# Substitutions in a nanobody against a helix-turn-helix protein

The target is a helix-turn-helix domain-containing protein from an unclassified Thermosynechococcus.

Target sequence: MARPLVLTITESSEELQRRLQHETNARQQERLQMLYWLKQGLVHSCPQIAQLLHCNESSITRWLNAYRQGGLQQLLAVKTPPEPHPPNSDGTVAGTPTRPQRV

Starting nanobody, numbered sequentially along the chain: QVQLQESGGGLVQPGGSLRLSCAASGRTFSTYDSSWFRQAPGKEREFVATALRSGGSTFYADSVQGRFTVSRDNAKNTVYLQMNSLKPEDTAVYYCAIIRLSRYFPPTVYWGQGTQVTVSS

Modelled complex:
Amino acid sequence: MARPLVLTITESSEELQRRLQHETNARQQERLQMLYWLKQGLVHSCPQIAQLLHCNESSITRWLNAYRQGGLQQLLAVKTPPEPHPPNSDGTVAGTPTRPQRV
Amino acid sequence: QVQLQESGGGLVQPGGSLRLSCAASGRTFSTYDSSWFRQAPGKEREFVATALRSGGSTFYADSVQGRFTVSRDNAKNTVYLQMNSLKPEDTAVYYCAIIRLSRYFPPTVYWGQGTQVTVSS
Repeated sequence: MARPLVLTITESSEELQRRLQHETNARQQERLQMLYWLKQGLVHSCPQIAQLLHCNESSITRWLNAYRQGGLQQLLAVKTPPEPHPPNSDGTVAGTPTRPQRV
Repeated sequence: QVQLQESGGGLVQPGGSLRLSCAASGRTFSTYDSSWFRQAPGKEREFVATALRSGGSTFYADSVQGRFTVSRDNAKNTVYLQMNSLKPEDTAVYYCAIIRLSRYFPPTVYWGQGTQVTVSS
């Protein structure tokens, strides 16, 4: 049986919120968003997080393992294939929802 | 504002069943995910089950998987928790919550007042 997700998050909710507000990289925002929801007690399993972020469950597992091993620094260093940032996008990285399941 | 009202709690023998209901006021229920939590005396509140909005997936704590079923009826603004094969360890106050998560905005959470479930012989 799958075990409950257990993760000790050392950053405060306020620090995670501040980082989210200032992060412009969409991939890093997803990782910070995962931690913020976990810190607030609002999500409880890898499949749940994967569905909310529209990511593979294996990505969520990999991110959680990185955080367990080296904290926020290691989580944010997890590599994905580079994606080009839009060169003239004004504010769309943080403020434009593109996924069909978002409220 | 959204208000939540739980019902259906009570005293039941081990192996029995109860069905909890949580009726939401307000017009935006369908834009929220629904969750059940529980808190036993002297313990921290723990997650029980989630039903995501708009016919979305359900998720369960390991301790209740296979025994509890969460469902929603958006037309009635109601979320349900069917609890079967109840054990004394399920004794707790059960709380309904509706939650809206967004990568762009702080979470919005509304809580019910709770309903007591007691499983005792």

All structures and binding changes here come from computation, not experiment.

## Round 1: T50R, F59Y, I99L

Q: What do T50R and F59Y in CDR2 do alongside I99L in CDR3?

A: Computed binding goes down, and the starting design stays. Originally, T50 grazes target Q48, F59 rests against target P47 and Q48, and I99 meets target L42. The variant has no reliable pose, so its contacts are unknown.

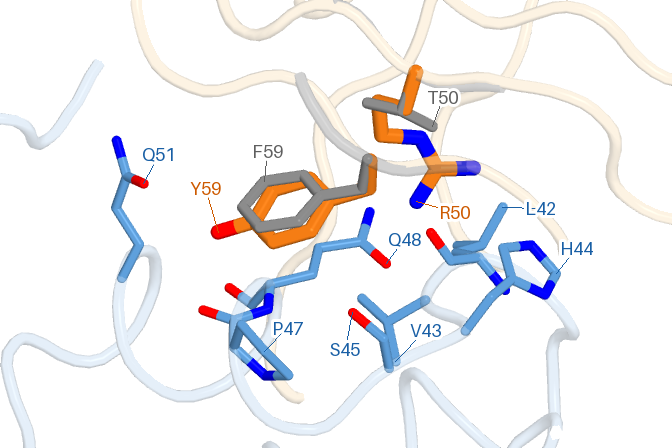
T50R and F59Y overlaid on the earlier pose near target H44, P47 and Q48, with old side chains gray, new ones orange and target residues blue. These views use one predicted model apiece and draw its polar contacts as dashes; the description keeps to bonds found in a majority of the models.

## Round 2: L52F, F59Y, L101Y

Q: How do new aromatics at CDR2 positions 52 and 59 and CDR3 position 101 fare?

A: The variant is predicted to bind far worse and cannot be placed with confidence. Binder L52 lay against target Q51, and L101 against the hydrophobic target pair W37 and L42. Larger rings may crowd these sites.

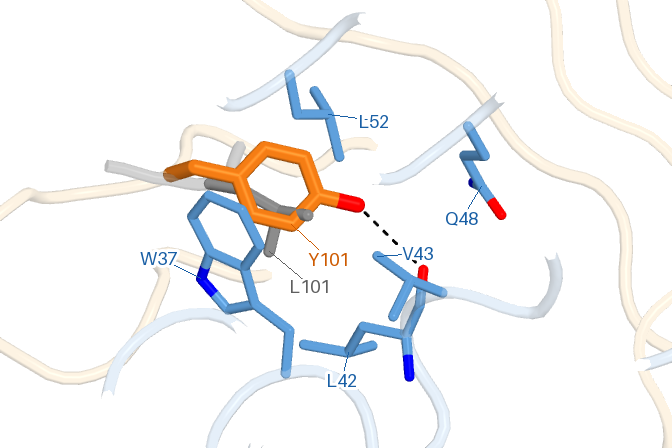
L101Y near target W37 and L42.

## Round 3: L101P, R103L, P107R

Q: What follows from rewriting three CDR3 positions?

A: Computed binding falls sharply, leaving no dependable pose. Binder R103 had a salt bridge to target E30, though it also lay near the like-charged target R102. P107 touched target Y36 and L42, a greasy surface that probably suits arginine poorly, while proline at 101 could distort the loop.

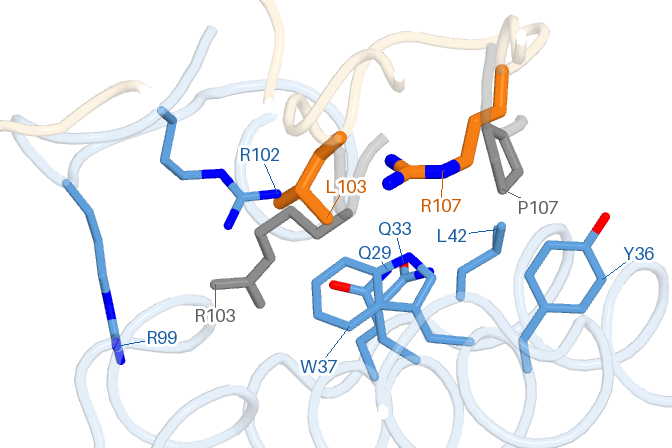
R103L and P107R overlaid on the earlier pose near target Y36, L42 and R102.

## Round 4: D33P, S57G, F59H

Q: What happens with proline in CDR1, plus glycine and histidine in CDR2?

A: Much worse binding is predicted, with the placement uncertain. D33 only brushed target L52, but S57 hydrogen-bonded to target Q51. Glycine has no hydroxyl to offer, and histidine is more polar than F59; either could contribute.

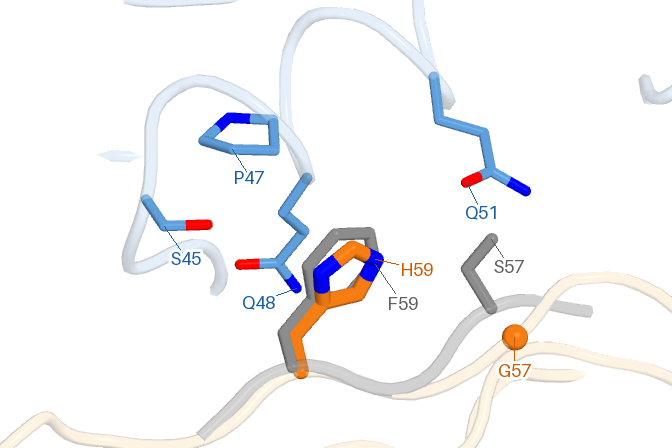
F59H and S57G overlaid on the earlier pose near target P47, Q48 and Q51.

## Round 5: T50L

Q: What does leucine alone do at CDR2 position 50?

A: It lowers computed binding, and no convincing pose emerges. T50 made only a glancing contact with target Q48. Since the round with arginine here also lost ground, the site may prefer a small side chain.

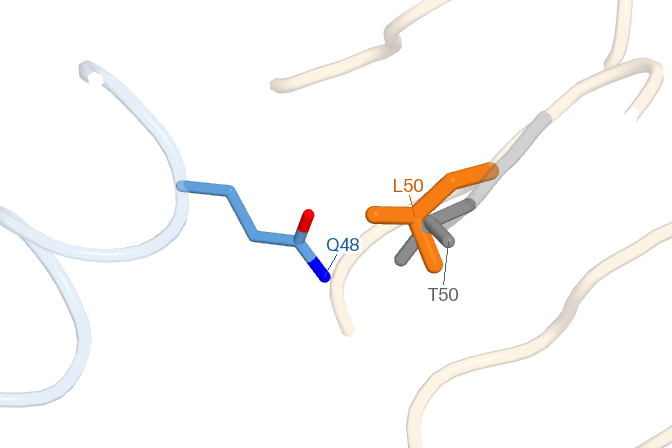
T50L near target Q48.

## Round 6: P107V

Q: How does valine compare with proline at CDR3 position 107?

A: Computed binding holds about level, so proline stays. Valine touches the same target residues, Y36 and L42, suggesting that a compact nonpolar side chain matters more than the ring.

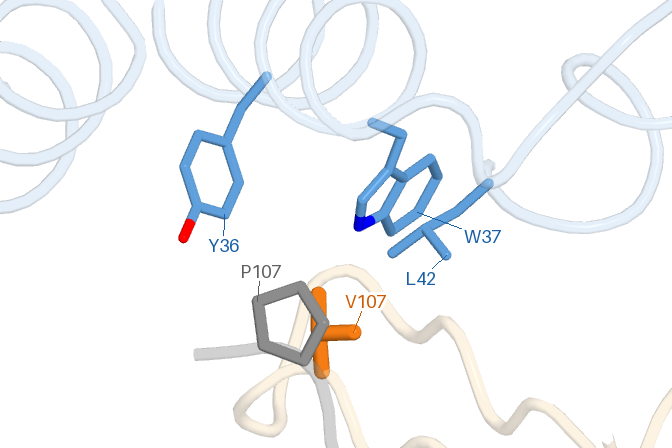
P107V near target Y36, W37 and L42.

## Round 7: L52R, S57N, R100G

Q: What comes of two polar CDR2 substitutions and a CDR3 glycine?

A: Computed binding drops steeply, and the pose is unresolved. Binder L52 and S57 both engaged target Q51, so the substitutions may disturb that site. R100 had no consistent contact, though glycine could loosen its loop.

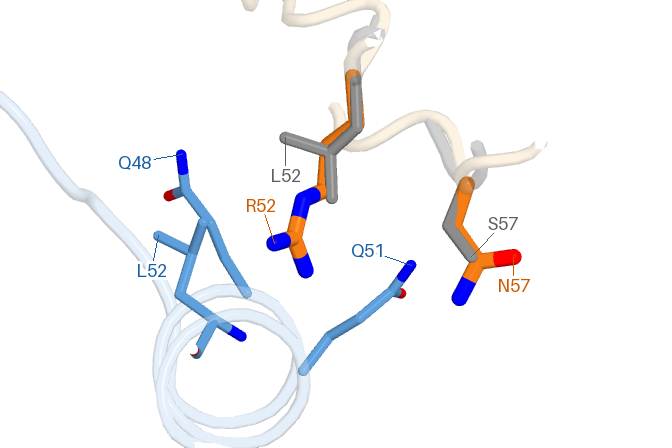
L52R and S57N overlaid on the earlier pose near target Q48 and Q51.

## Round 8: R53K, L101K, Y104L

Q: How do lysines in CDR2 and CDR3 fare together with Y104L?

A: The design is predicted to bind far worse, without a trustworthy pose. R53 had no stable contact, and Y104 only skimmed target Q33 and R102. L101K is a plausible cause, since it puts charge where leucine met target W37 and L42.

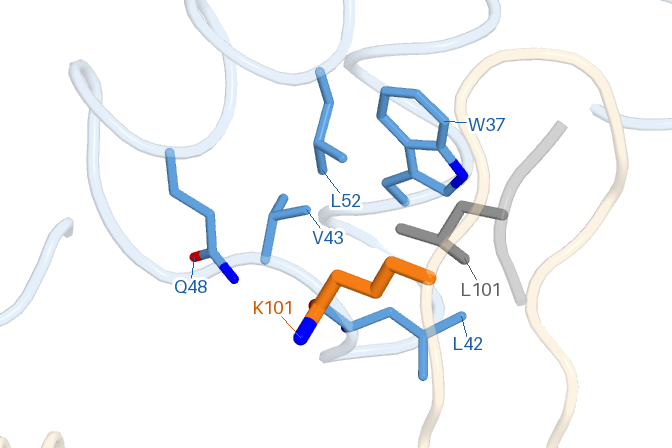
L101K near target W37 and L42.

## Round 9: G56Y, F59M, S102G

Q: What is the effect of G56Y and F59M in CDR2 with S102G in CDR3?

A: Computed binding goes down, and the placement is unclear. G56 had no regular partner, and S102 lightly touched target Q33 and W37. Flexible methionine may be a poor substitute for the flat F59 ring beside target P47.

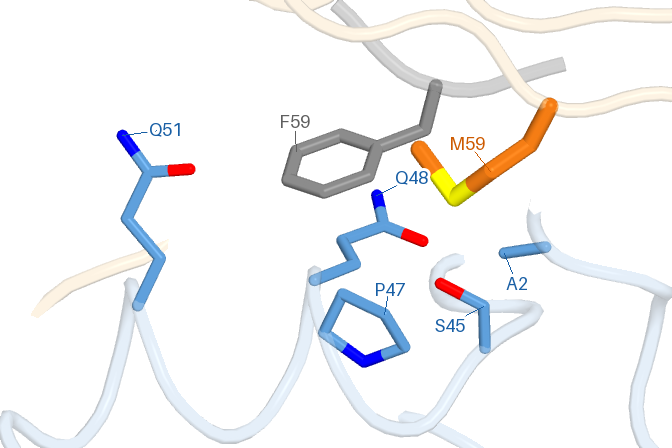
F59M near target P47 and Q48.

## Round 10: T31G, D33E, G56P

Q: What do two CDR1 substitutions and a CDR2 proline do?

A: Computed binding is essentially unchanged, and none is kept. The longer E33 reaches target L52 more fully than D33 did. Positions 31 and 56 lack lasting contacts before and after, which may explain their tolerance.

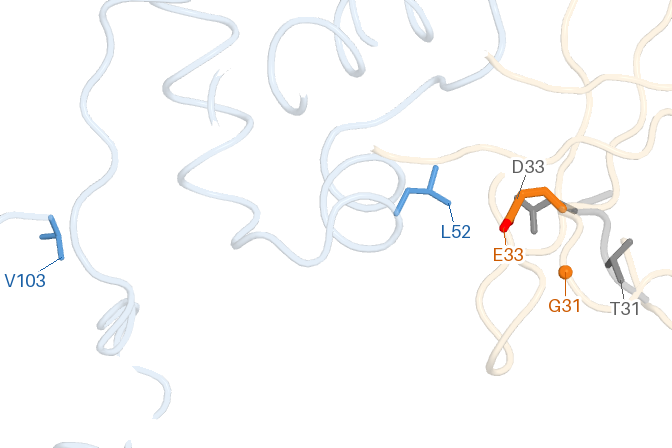
D33E and T31G with target L52 and V103.

## Round 11: F59L, Y104L, P107N

Q: What if leucines replace aromatics in CDR2 and CDR3, and asparagine replaces P107?

A: The variant is predicted to bind worse and has no settled pose. It gives up the ring beside target P47 and puts a polar amide where proline met target Y36 and L42. Either might be costly.

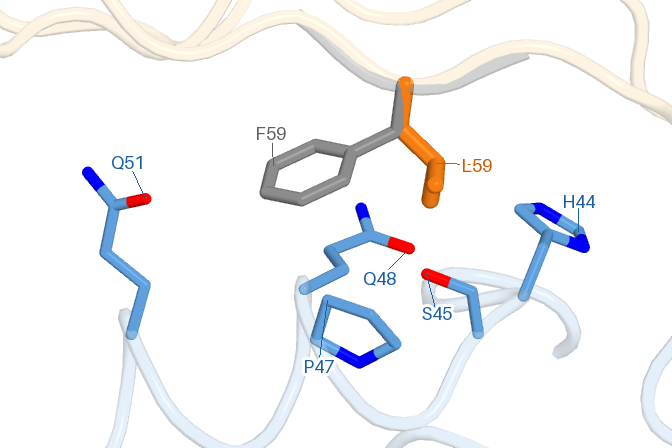
F59L overlaid on the earlier pose near target P47 and Q48.

## Round 12: S102I, Y104E, V109Y

Q: How does CDR3 respond to isoleucine, glutamate and tyrosine?

A: Computed binding declines, with no credible pose to inspect. S102 and Y104 had only marginal contacts, whereas V109 sat against target L42, where tyrosine may be too bulky.

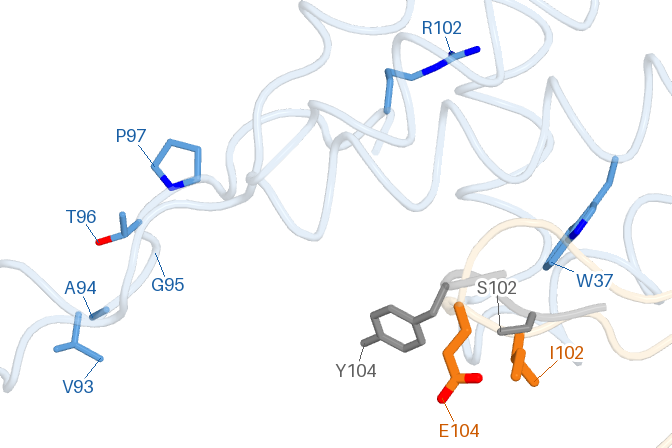
Y104E and S102I near target W37 and R102.

## Round 13: F59T

Q: What does threonine alone do at CDR2 position 59?

A: Worse binding is predicted, and the pose becomes uncertain. This isolates F59, whose broad nonpolar ring probably covers target P47 and Q48 better than a small polar group can. The starting design remains the best design so far.

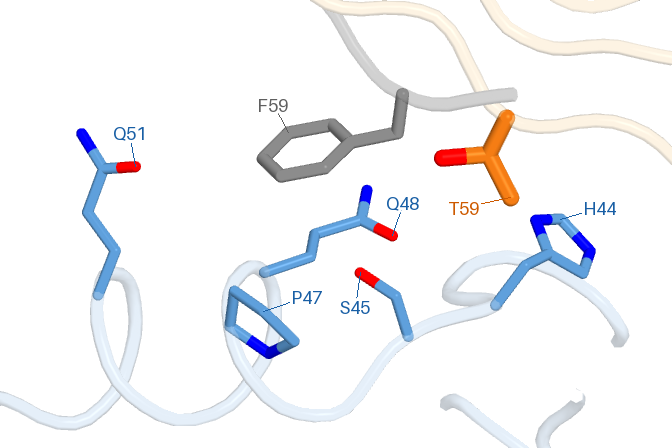
F59T near target P47 and Q48.

## Round 14: R103P, Y104G, T108N

Q: What do proline, glycine and asparagine bring to CDR3?

A: Computed binding goes up, and all three are carried forward. Position 103 trades its salt bridge to target E30, and its closeness to positive target R102, for nonpolar contact with target W37 and L53. The G104 backbone hydrogen-bonds to target Q33, which tyrosine only brushed.

Position 108 still has no steady partner, and framework D62 loses touch with target P4. The proline-glycine pair may let the loop turn closer to the target, though the credit cannot be divided.

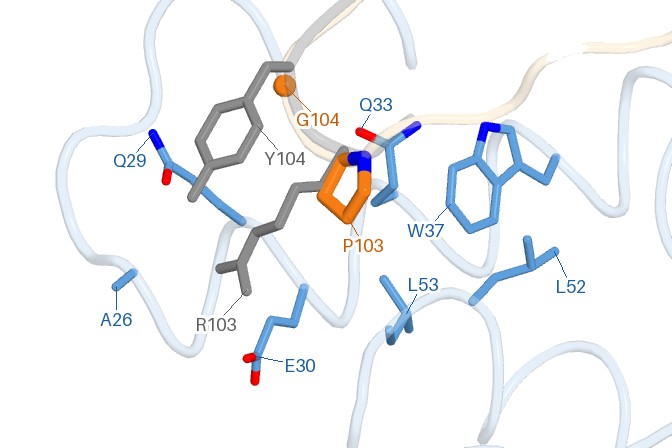
R103P and Y104G near target E30, Q33, W37 and L53.

## Round 15: V109I

Q: What does one extra carbon do at CDR3 position 109?

A: The nanobody is predicted to bind better, making this the best design so far. Valine only grazed target L42 in the preceding design; isoleucine sits firmly against it, probably filling a small hydrophobic gap. Binder T50 also gains packing and a hydrogen bond with target H44.

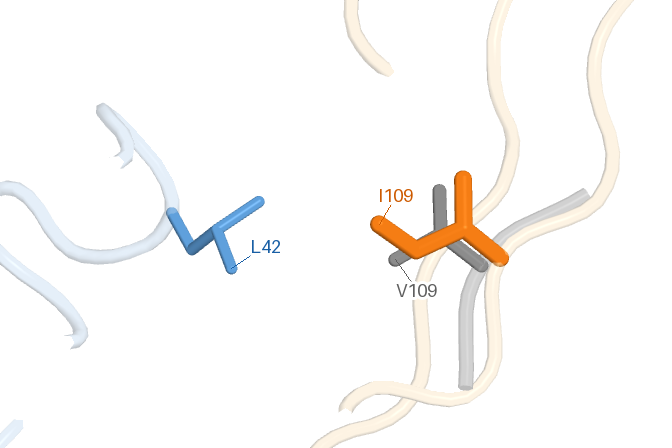
V109I beside target L42.

## Round 16: G104Y

Q: What happens when CDR3 position 104 returns to tyrosine?

A: Computed binding goes down, so glycine stays. The backbone hydrogen bond to target Q33 disappears, tyrosine finds no steady partner, and P103 loses target W37. Glycine likely permits a backbone shape that supports both contacts.

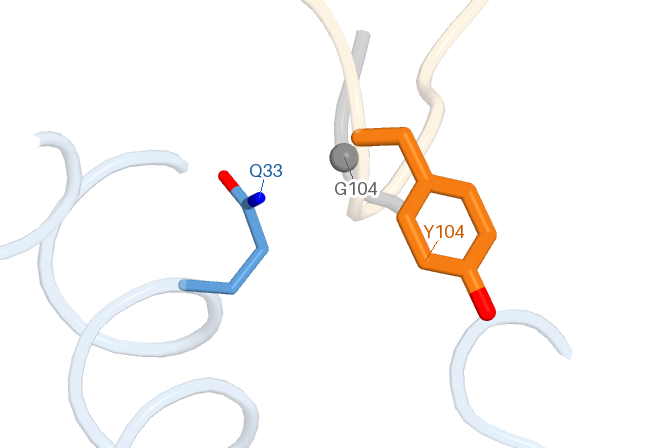
G104Y near target Q33.

## Round 17: T31S, S34A, S102T

Q: How do conservative substitutions in CDR1 and CDR3 fare?

A: Computed binding hardly moves, and they are dropped. Positions 31 and 34 still make no consistent contact. T102 adds a faint touch of target Q33 to that of W37, while T50 loses its hydrogen bond to target H44.

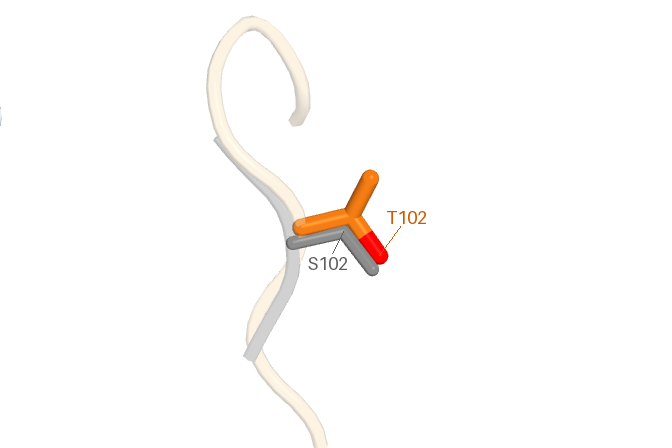
S102T, with no target residue close enough to draw.

## Round 18: R53S, S102T, F105Y

Q: What does R53S in CDR2 do with S102T and F105Y in CDR3?

A: Predicted binding is about the same, so the round 15 design stays. Positions 53 and 105 remain without stable partners, and T102 grazes target Q33 and W37. The pose shifts: binder L52 and S57 regain target Q51, and F59 regains target P47, while T50 and F59 lose target H44. These changes may offset each other.

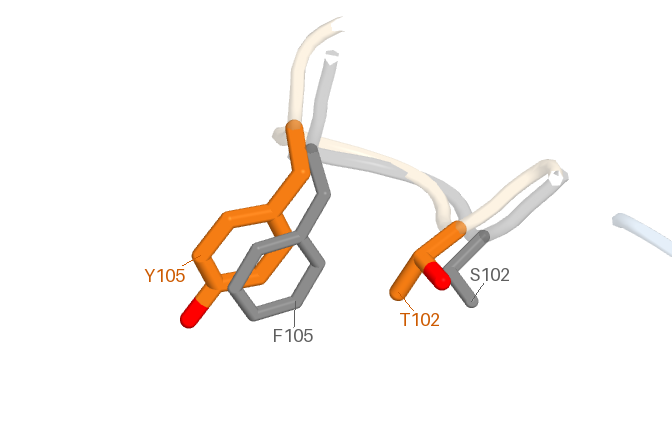
S102T and F105Y, with no target residue close enough to draw.

## Round 19: S34A, R53S, G55D

Q: What results from S34A in CDR1 with R53S and G55D in CDR2?

A: Computed binding goes up, and all three are kept. None steadily contacts the target before or after, so the effect is presumably indirect. Binder D33 gains a hydrogen bond to target Q48, binder L52 settles against that glutamine, and F105 reaches target Q17. T50 loses its hydrogen bond to target H44, and P103 loses target L53. Only G55D is new to this round, but it is never tested alone.

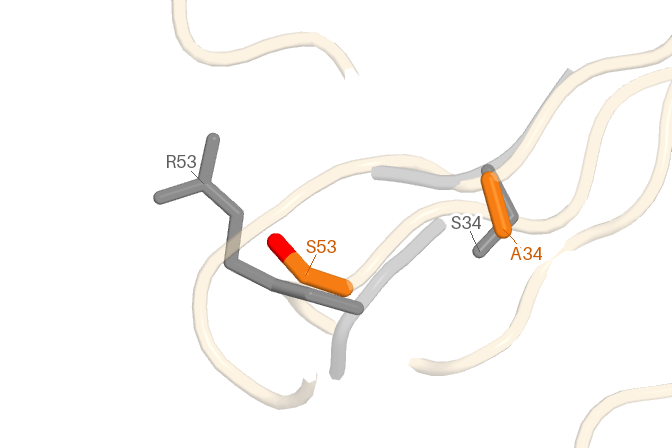
S34A and R53S, with no target residue close enough to draw.

## The final design

The best design overall carries S34A, R53S, G55D, R103P, Y104G, T108N and V109I. It is predicted to bind far better than the start, with moderate confidence in its interface.

Final sequence: QVQLQESGGGLVQPGGSLRLSCAASGRTFSTYDASWFRQAPGKEREFVATALSSDGSTFYADSVQGRFTVSRDNAKNTVYLQMNSLKPEDTAVYYCAIIRLSPGFPPNIYWGQGTQVTVSS

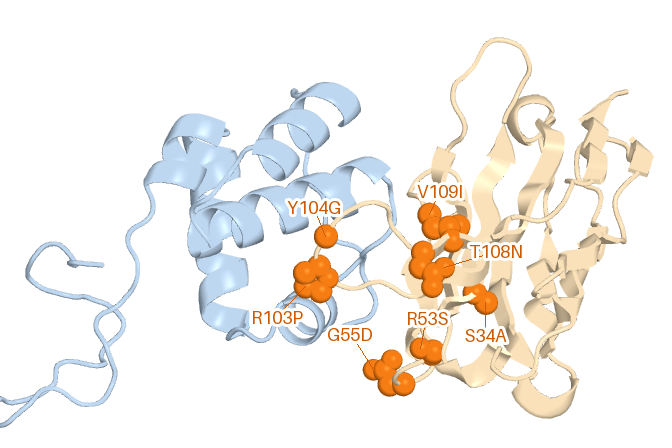
The final complex, with the target pale blue, the binder pale orange and side chains that differ from the start as orange spheres.

## What this target wants

The predictions favor nonpolar CDR3 side chains around target Y36, W37 and L42. Binder I99, L101, P107 and I109 all meet target L42, with isoleucine preferred over valine at 109 and valine tolerated at 107. L101 also covers target W37 and L52, and F105 meets target Y36 and Q17. Glycine at 104 is favored for its backbone hydrogen bond to target Q33.

Beside that patch, the models favor small T50 and aromatic F47 and F59 around target H44, with F59 also touching target A2 and S45. Binder D33 and L52 engage target Q48 by hydrogen bonding and packing, respectively.

The predictions argue against leucine at 50, threonine at 59 and tyrosine at 104, each tested alone. More tentatively, because the evidence comes from combined substitutions, they discourage other replacements of F59 or L101, polar or charged residues at 107, and a bulky ring at 109.